The target is a DUF86 domain-containing protein from the Patescibacteria group. Its binding site is mostly helical and brings together residues from both ends of the chain.

Target sequence: MDNFEKISLRLAKLEEYRKALNRFKAVEAVDLQKDRDKAAIVERNLQLAIECCVDIAELLIISGRLKKADDGKDAIIIVGEAGIIDKEFAREFSKTVGFRNLLIHEYLDIDYQKVAENLKSNLEDFEVFAQSVARYLTG

The starting design is a 67-residue minibinder: MLSEKEIKEIGKKLVKEGFDVYLVVRLQLAYRRLERAYKSGDKKEYKKALEDLIKVIIELIESYLKQ

This is the structural model for those sequences.
Amino acid sequence: MDNFEKISLRLAKLEEYRKALNRFKAVEAVDLQKDRDKAAIVERNLQLAIECCVDIAELLIISGRLKKADDGKDAIIIVGEAGIIDKEFAREFSKTVGFRNLLIHEYLDIDYQKVAENLKSNLEDFEVFAQSVARYLTG
Amino acid sequence: MLSEKEIKEIGKKLVKEGFDVYLVVRLQLAYRRLERAYKSGDKKEYKKALEDLIKVIIELIESYLKQ
Repeated sequence: MDNFEKISLRLAKLEEYRKALNRFKAVEAVDLQKDRDKAAIVERNLQLAIECCVDIAELLIISGRLKKADDGKDAIIIVGEAGIIDKEFAREFSKTVGFRNLLIHEYLDIDYQKVAENLKSNLEDFEVFAQSVARYLTG
Repeated sequence: MLSEKEIKEIGKKLVKEGFDVYLVVRLQLAYRRLERAYKSGDKKEYKKALEDLIKVIIELIESYLKQ
């Protein structure tokens, strides 16, 4: 499987996770706090979407022979510095990758107000990332 | 069957014409799946790959017409 196919399959998975999250874009924090199953779906799909973006960034680094990333946030920054995605977007989007680490390590203290408030913008960020990568792959 | 070069050039043309670039990538991926299924002789996978390709084509057209 070549790098185009590896990245393209992950773009398809990212869309799958985005679709699962999209039906919750109007969710309020109280809904997540009161409904553990709904919270678990949102948390899991958000984590998976971010992981897809990091995986795609790492594959782009390898295929482009770019400098090695220190972590997932750095991978996003490097892809932005290479011009594959907009540099300013990459700086802001790398903060979303940091949020994924909180979801993994601090799940007992998740701020559902912040999750609910940011969900729509996170979905928009995933779309911008996916479109930028797709544009690079077709160029 | 189209060559990889031909499908890549079709993809570039579709993007230039204003088709959704993400769906163009999906189209190219769906075509590769169909080609593999054809060459392997796996009729079950071929039917699935063809269904996937048709769905992507329809989605691509619908997205374009909504612009």

The binder makes most of its contacts through its second helix. Each mutant is compared with the parent, meaning the best design so far. All structures and binding outcomes here come from computation, and none has been measured.

## V25A

Binder Val25, in the second helix, rests against target Ser8, Ala134 and Leu137. Compared with the parent, V25A is predicted to reduce affinity sharply, and the mutant has no reliable placement on the target. Alanine is probably too small to fill the space between those residues.

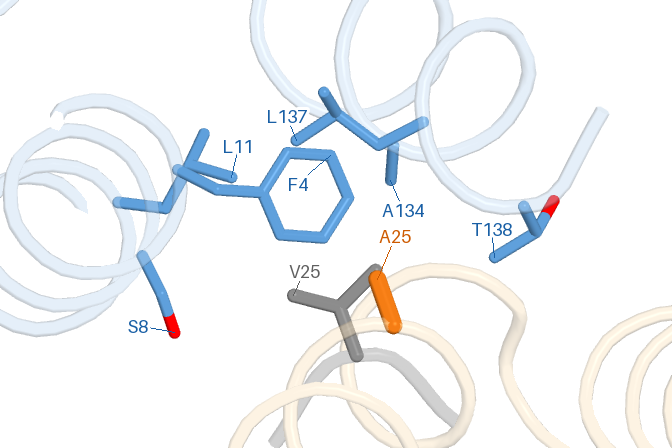
V25A near target Ser8, Ala134 and Leu137, with the old side chain gray, the new one orange and the target's residues blue. Here and below, any dashes link polar atoms that lie close in one sampled model; a bond that most other predictions lack is treated as absent in the text.

## R32A and R36S

Further along that helix, binder Arg32 forms a salt bridge with target Asp2 and touches Phe4, while binder Arg36 pairs with target Glu5. These swaps are expected to weaken the complex greatly, leaving its arrangement uncertain. Losing both positive charges beside an acidic patch is a plausible cause, though neither swap is isolated.

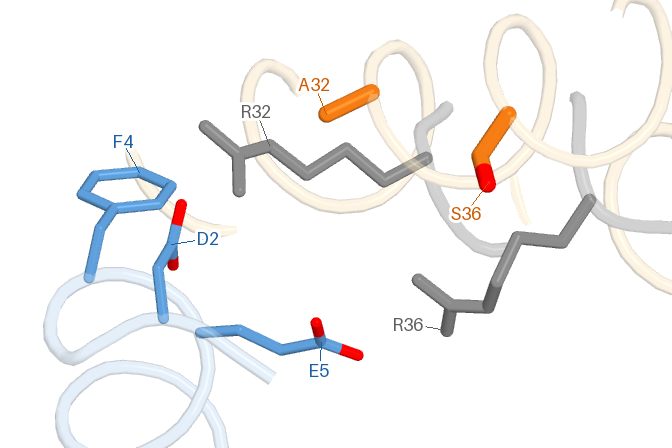
R32A and R36S beside target Asp2, Phe4 and Glu5.

## Y22E, L29Q, R32N and R36I

Both arginines change, along with binder Tyr22, which touches target Leu11 and Glu15 and hydrogen-bonds to the Leu11 backbone, and binder Leu29, which lies on target Glu5, Ser8 and Leu9. The bottom line is far poorer predicted binding, with no dependable pose. Lost salt bridges, lost nonpolar surface and a new acid near target Glu15 could all contribute.

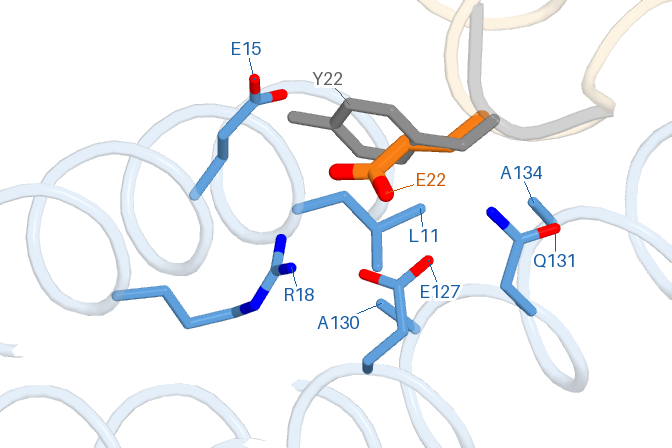
Y22E, laid onto the earlier design's pose, near target Leu11, Glu15 and Glu127.

## R32I

This time binder Arg32, the partner of target Asp2 and Phe4, changes alone. The thing to know is that R32I leaves the modelled interaction about as strong as before, so the parent stays. Isoleucine gives up the salt bridge but still meets Phe4, suggesting that nonpolar contact can stand in for charge here.

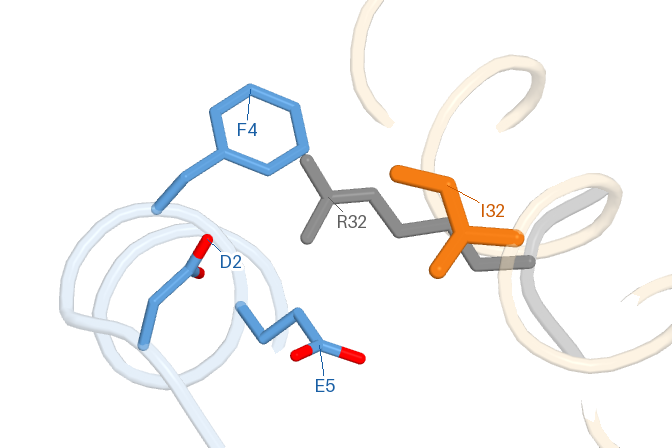
R32I beside target Asp2, Phe4 and Glu5.

## V15L, V24A, L29T and R32K

Binder Val15, in the first helix, leans on target Thr138, which binder Val24 only grazes. The other swaps replace Leu29 and Arg32, over the start of the target chain. This set is worth a look because it severely impairs predicted binding, and no clear pose emerges. Lysine keeps the charge, so altered packing seems a likelier cause, but no single swap can be blamed.

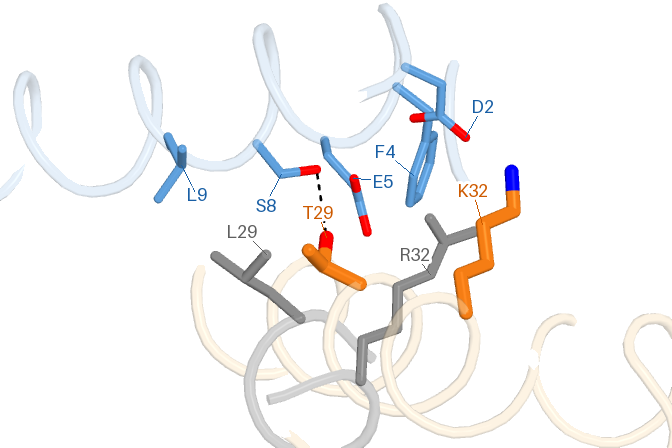
L29T and R32K near target Asp2, Phe4, Glu5, Ser8 and Leu9.

## D20E and R32E

Binder Asp20, in the loop before the second helix, hydrogen-bonds to target Gln131, and binder Arg32 pairs with target Asp2. The mutant should, by prediction, bind much less avidly than the parent, and its position is unresolved. Glu32 would face the target's acids with a like charge, and the longer Glu20 may fit the loop poorly.

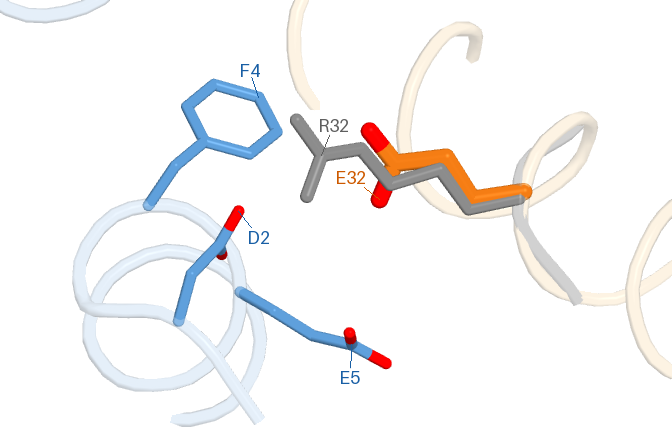
R32E, laid onto the earlier design's pose, near target Asp2, Phe4 and Glu5.

## Y22I

Binder Tyr22 lies against target Leu11 and Glu15, with a hydrogen bond to the Leu11 backbone. Y22I is predicted to enhance affinity and becomes the new parent. Isoleucine loses that bond and settles against target Ala130 and Gln131. A compact nonpolar side chain apparently suits this spot better than a large ring.

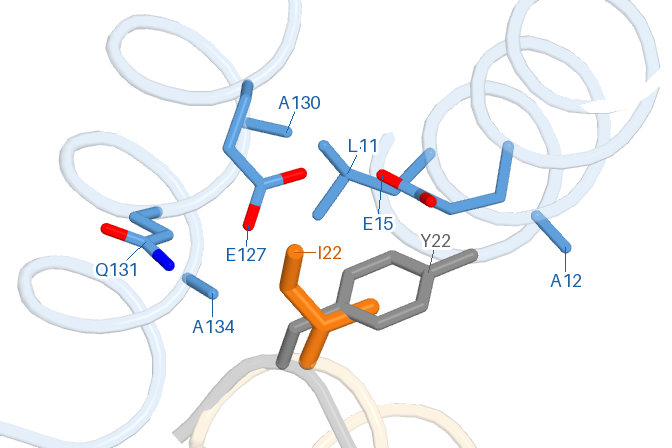
Y22I among target Leu11, Glu15, Ala130 and Gln131.

## V21I

Binder Val21 opens the second helix, touching target Ala134, Arg135 and Thr138. V21I is expected to weaken the complex and is dropped. Ile21 loses Thr138, and binder Val15, Val25 and Arg32 lose touch with target Thr138, Leu137 and Glu5, respectively. The extra bulk may nudge the binder out of its seat.

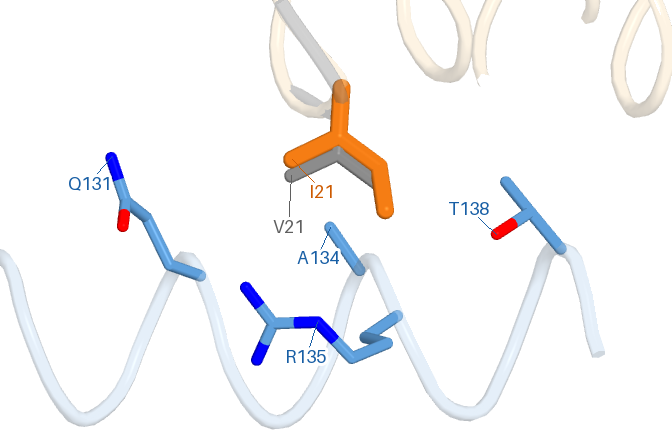
V21I beside target Ala134, Arg135 and Thr138.

## I22L, V25L, L29Y and R36Y

These swaps run along the binder's second helix: Ile22 by target Ala130 and Gln131, Val25 by Ser8, Ala134 and Leu137, Leu29 by Glu5, Ser8 and Leu9, and Arg36 by Glu5. The upshot is much poorer computed binding.

Both new leucines reach additional target residues, and binder Asp20 regains its bond to Gln131. But Tyr29 misses target Leu9, Tyr36 finds no lasting partner, and binder Val15, Gln28 and Arg32 lose contacts. Larger side chains may spoil the overall fit even while touching more locally.

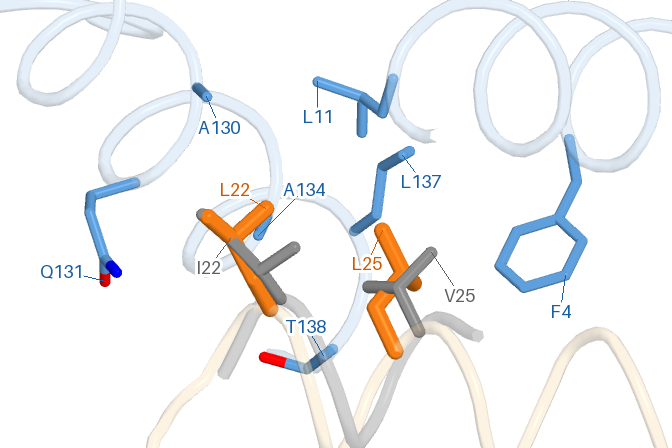
V25L and I22L near target Phe4, Leu11, Ala130, Ala134 and Leu137.

## E59H

Binder Glu59, in the third helix, only brushes target Lys19. E59H leaves the predicted interaction essentially alone and is not kept. Histidine makes no stable contact, and binder Arg32 slips off target Glu5. Position 59 seems to contribute little in this parent.

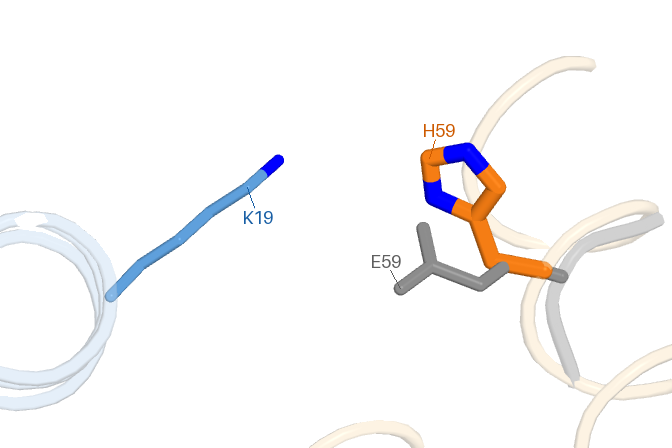
E59H near target Lys19.

## K12S and L29N

Binder Lys12, in the first helix, touches the target's last residue, Gly139, while binder Leu29 covers target Glu5, Ser8 and Leu9. The pair merits attention because it badly impairs modelled binding, leaving no trustworthy pose. Polar asparagine is probably a poor substitute for leucine, though shortening Lys12 may also matter.

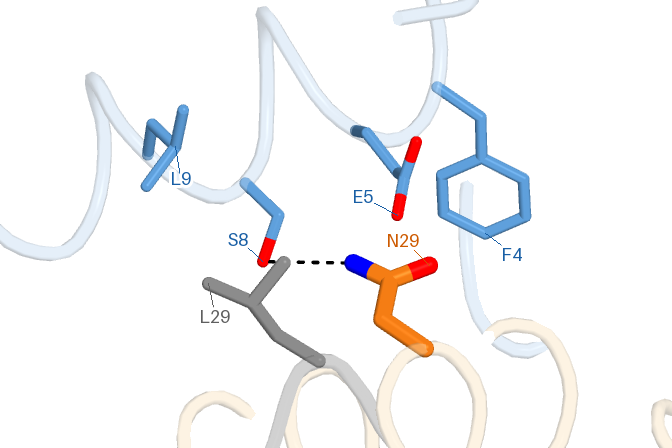
L29N near target Glu5, Ser8 and Leu9.

## V21P

Binder Val21 sits against target Ala134, Arg135 and Thr138. The V21P mutant is expected to bind more avidly, and it takes over as parent. Proline keeps Ala134 and Arg135, binder Val24 picks up Thr138, and binder Asp20 bonds to target Gln131, although Arg32 leaves target Glu5. Proline is compact and often favorable at the start of a helix, so it may steady this corner.

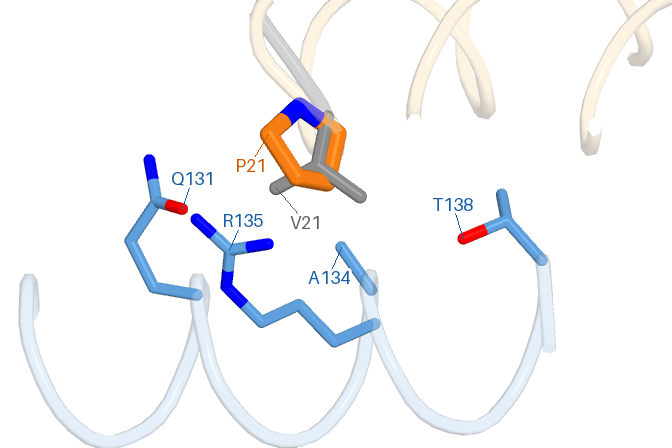
V21P beside target Gln131, Ala134, Arg135 and Thr138.

## K8H and Q28M

Binder Lys8, in the first helix, just reaches target Gly139, and binder Gln28 rests on target Phe4. Together the swaps are predicted to enhance affinity, and both carry forward. His8 contacts target Thr138 and hydrogen-bonds to the Gly139 backbone, while Met28 offers Phe4 a greasier partner. Either could account for the gain.

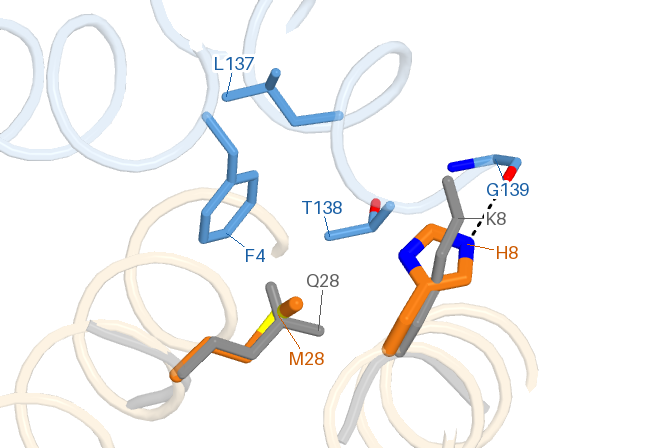
Q28M and K8H near target Phe4, Thr138 and Gly139.

## V24E and L29E

Binder Val24 now only skims target Thr138, and binder Leu29 still covers target Glu5, Ser8 and Leu9. These swaps are expected to weaken the complex drastically, with no settled placement. Both put charge where nonpolar side chains were, and Glu29 would probably repel target Glu5.

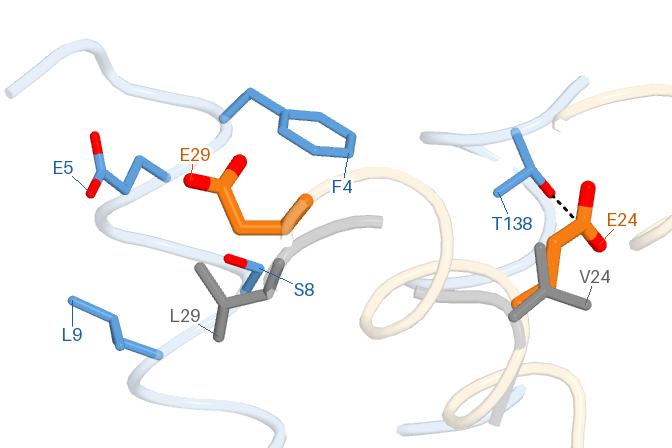
L29E and V24E near target Glu5, Ser8, Leu9 and Thr138.

## E6Q, R26L, Y46F and L53F

Binder Arg26, in the second helix, sits near a like charge, target Lys19. Binder Glu6, in the first helix, and Tyr46 and Leu53, in the third, have no lasting target contacts. The bottom line is improved predicted binding, and all four swaps join the parent.

Leu26 meets target Ala12, and binder Glu59 now forms a salt bridge with Lys19. Relief of repulsion is an appealing explanation. The other three positions still make no steady contact, but they could help through the binder's fold.

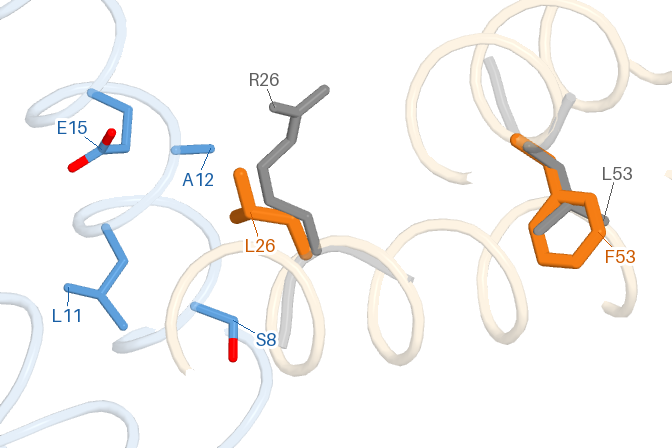
R26L and L53F, with target Leu11, Ala12 and Glu15.

## I22V and R32I

Binder Ile22 now touches target Glu15, Ala130 and Gln131, and binder Arg32 meets target Asp2 and Phe4. The pair leaves the computed interaction about the same, so the parent stands. Val22 trades Glu15 for Ala134, Ile32 keeps only Phe4, binder Leu26 gains target Leu11, and binder His8 loses its backbone bond. Added nonpolar contact may offset the lost polar ones.

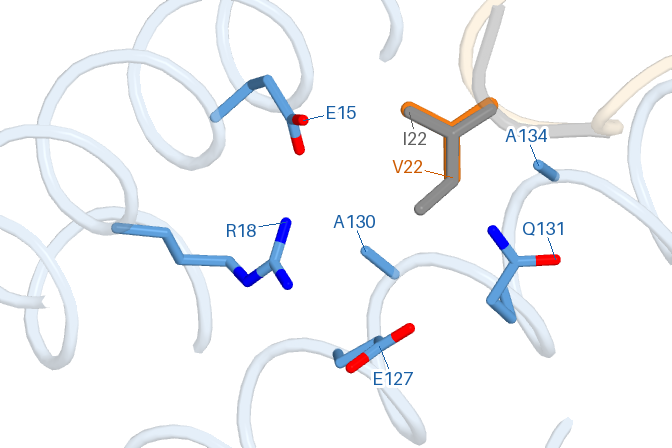
I22V near target Glu15, Ala130, Gln131 and Ala134.

## E17R

Binder Glu17, in the first helix, has no steady partner on the target. E17R is of interest because it reverses a charge without appreciably moving predicted binding, and it is not kept. Arginine finds no partner either, so the position probably lies outside the interface.

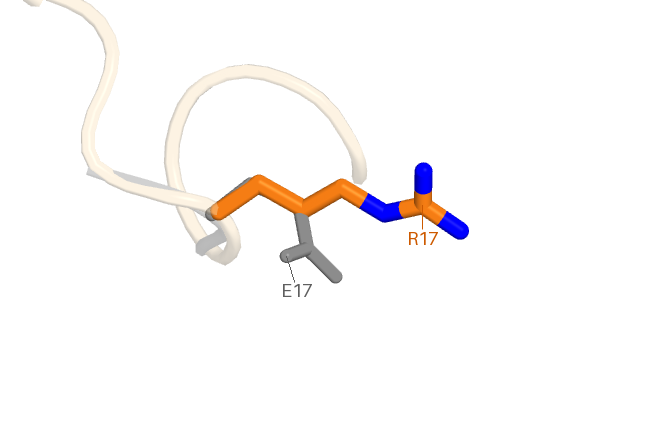
E17R, with no target residue close enough to be drawn.

## V15L, D20Y, P21V and I22N

These swaps cluster around the binder's first loop. Val15 touches target Thr138, Asp20 bonds to Gln131, Pro21 meets Ala134 and Arg135, and Ile22 meets Glu15, Ala130 and Gln131. The mutant is predicted to bind far less avidly, has no convincing pose and is dropped. It probably disturbs both the loop and the neighboring nonpolar contacts, though the effects cannot be separated.

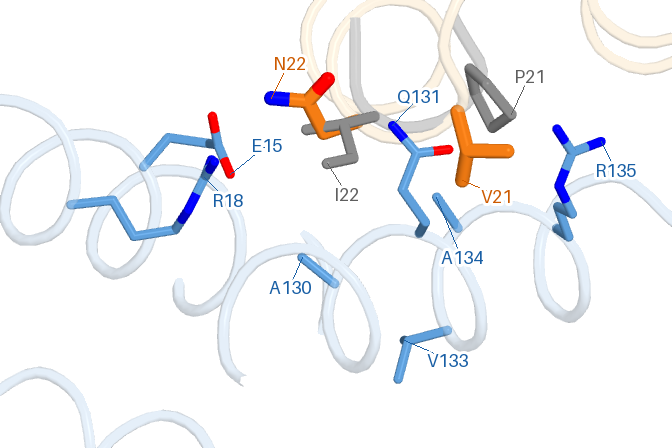
I22N and P21V, laid onto the earlier design's pose, near target Glu15, Ala130, Gln131, Ala134 and Arg135.

## What this target wants

The best design carries E6Q, K8H, V21P, Y22I, R26L, Q28M, Y46F and L53F. It is predicted to bind far better than the start, and its modelled interface is confident.

Final sequence: MLSEKQIHEIGKKLVKEGFDPILVVLLMLAYRRLERAYKSGDKKEFKKALEDFIKVIIELIESYLKQ

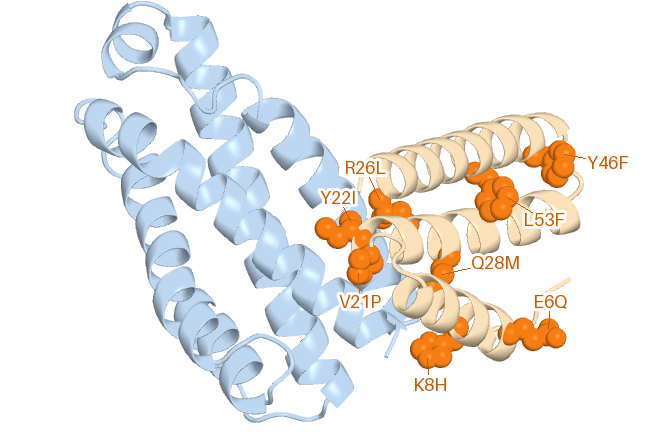
The final complex, with the target pale blue, the binder pale orange and side chains that differ from the start as orange spheres.

The predictions favor a closely fitted nonpolar face on the binder's second helix: proline at 21 against target Ala134 and Arg135, a compact branched side chain at 22 against Ala130 and Gln131, and valine at 25 between Ser8, Ala134 and Leu137. They also favor leucine at 29 over target Leu9, although it was only ever replaced alongside other swaps. Leu26 and Met28 extend this face toward target Ala12 and Phe4, each as part of a favorable combination.

Around that face, the preferred binder has His8, Lys12 and Val15 at the target's tail, Asp20 bonded to Gln131, Arg36 paired with Glu5 and Glu59 paired with Lys19. Position 32 accepts arginine or isoleucine, both of which touch target Phe4.

The predictions argue against shrinking binder Val25 or putting a bulkier side chain at 21. With less certainty, they also disfavor polar residues at 22 or 29, positive charge near target Lys19, removing both Arg32 and Arg36, and placing acids opposite target Asp2 and Glu5.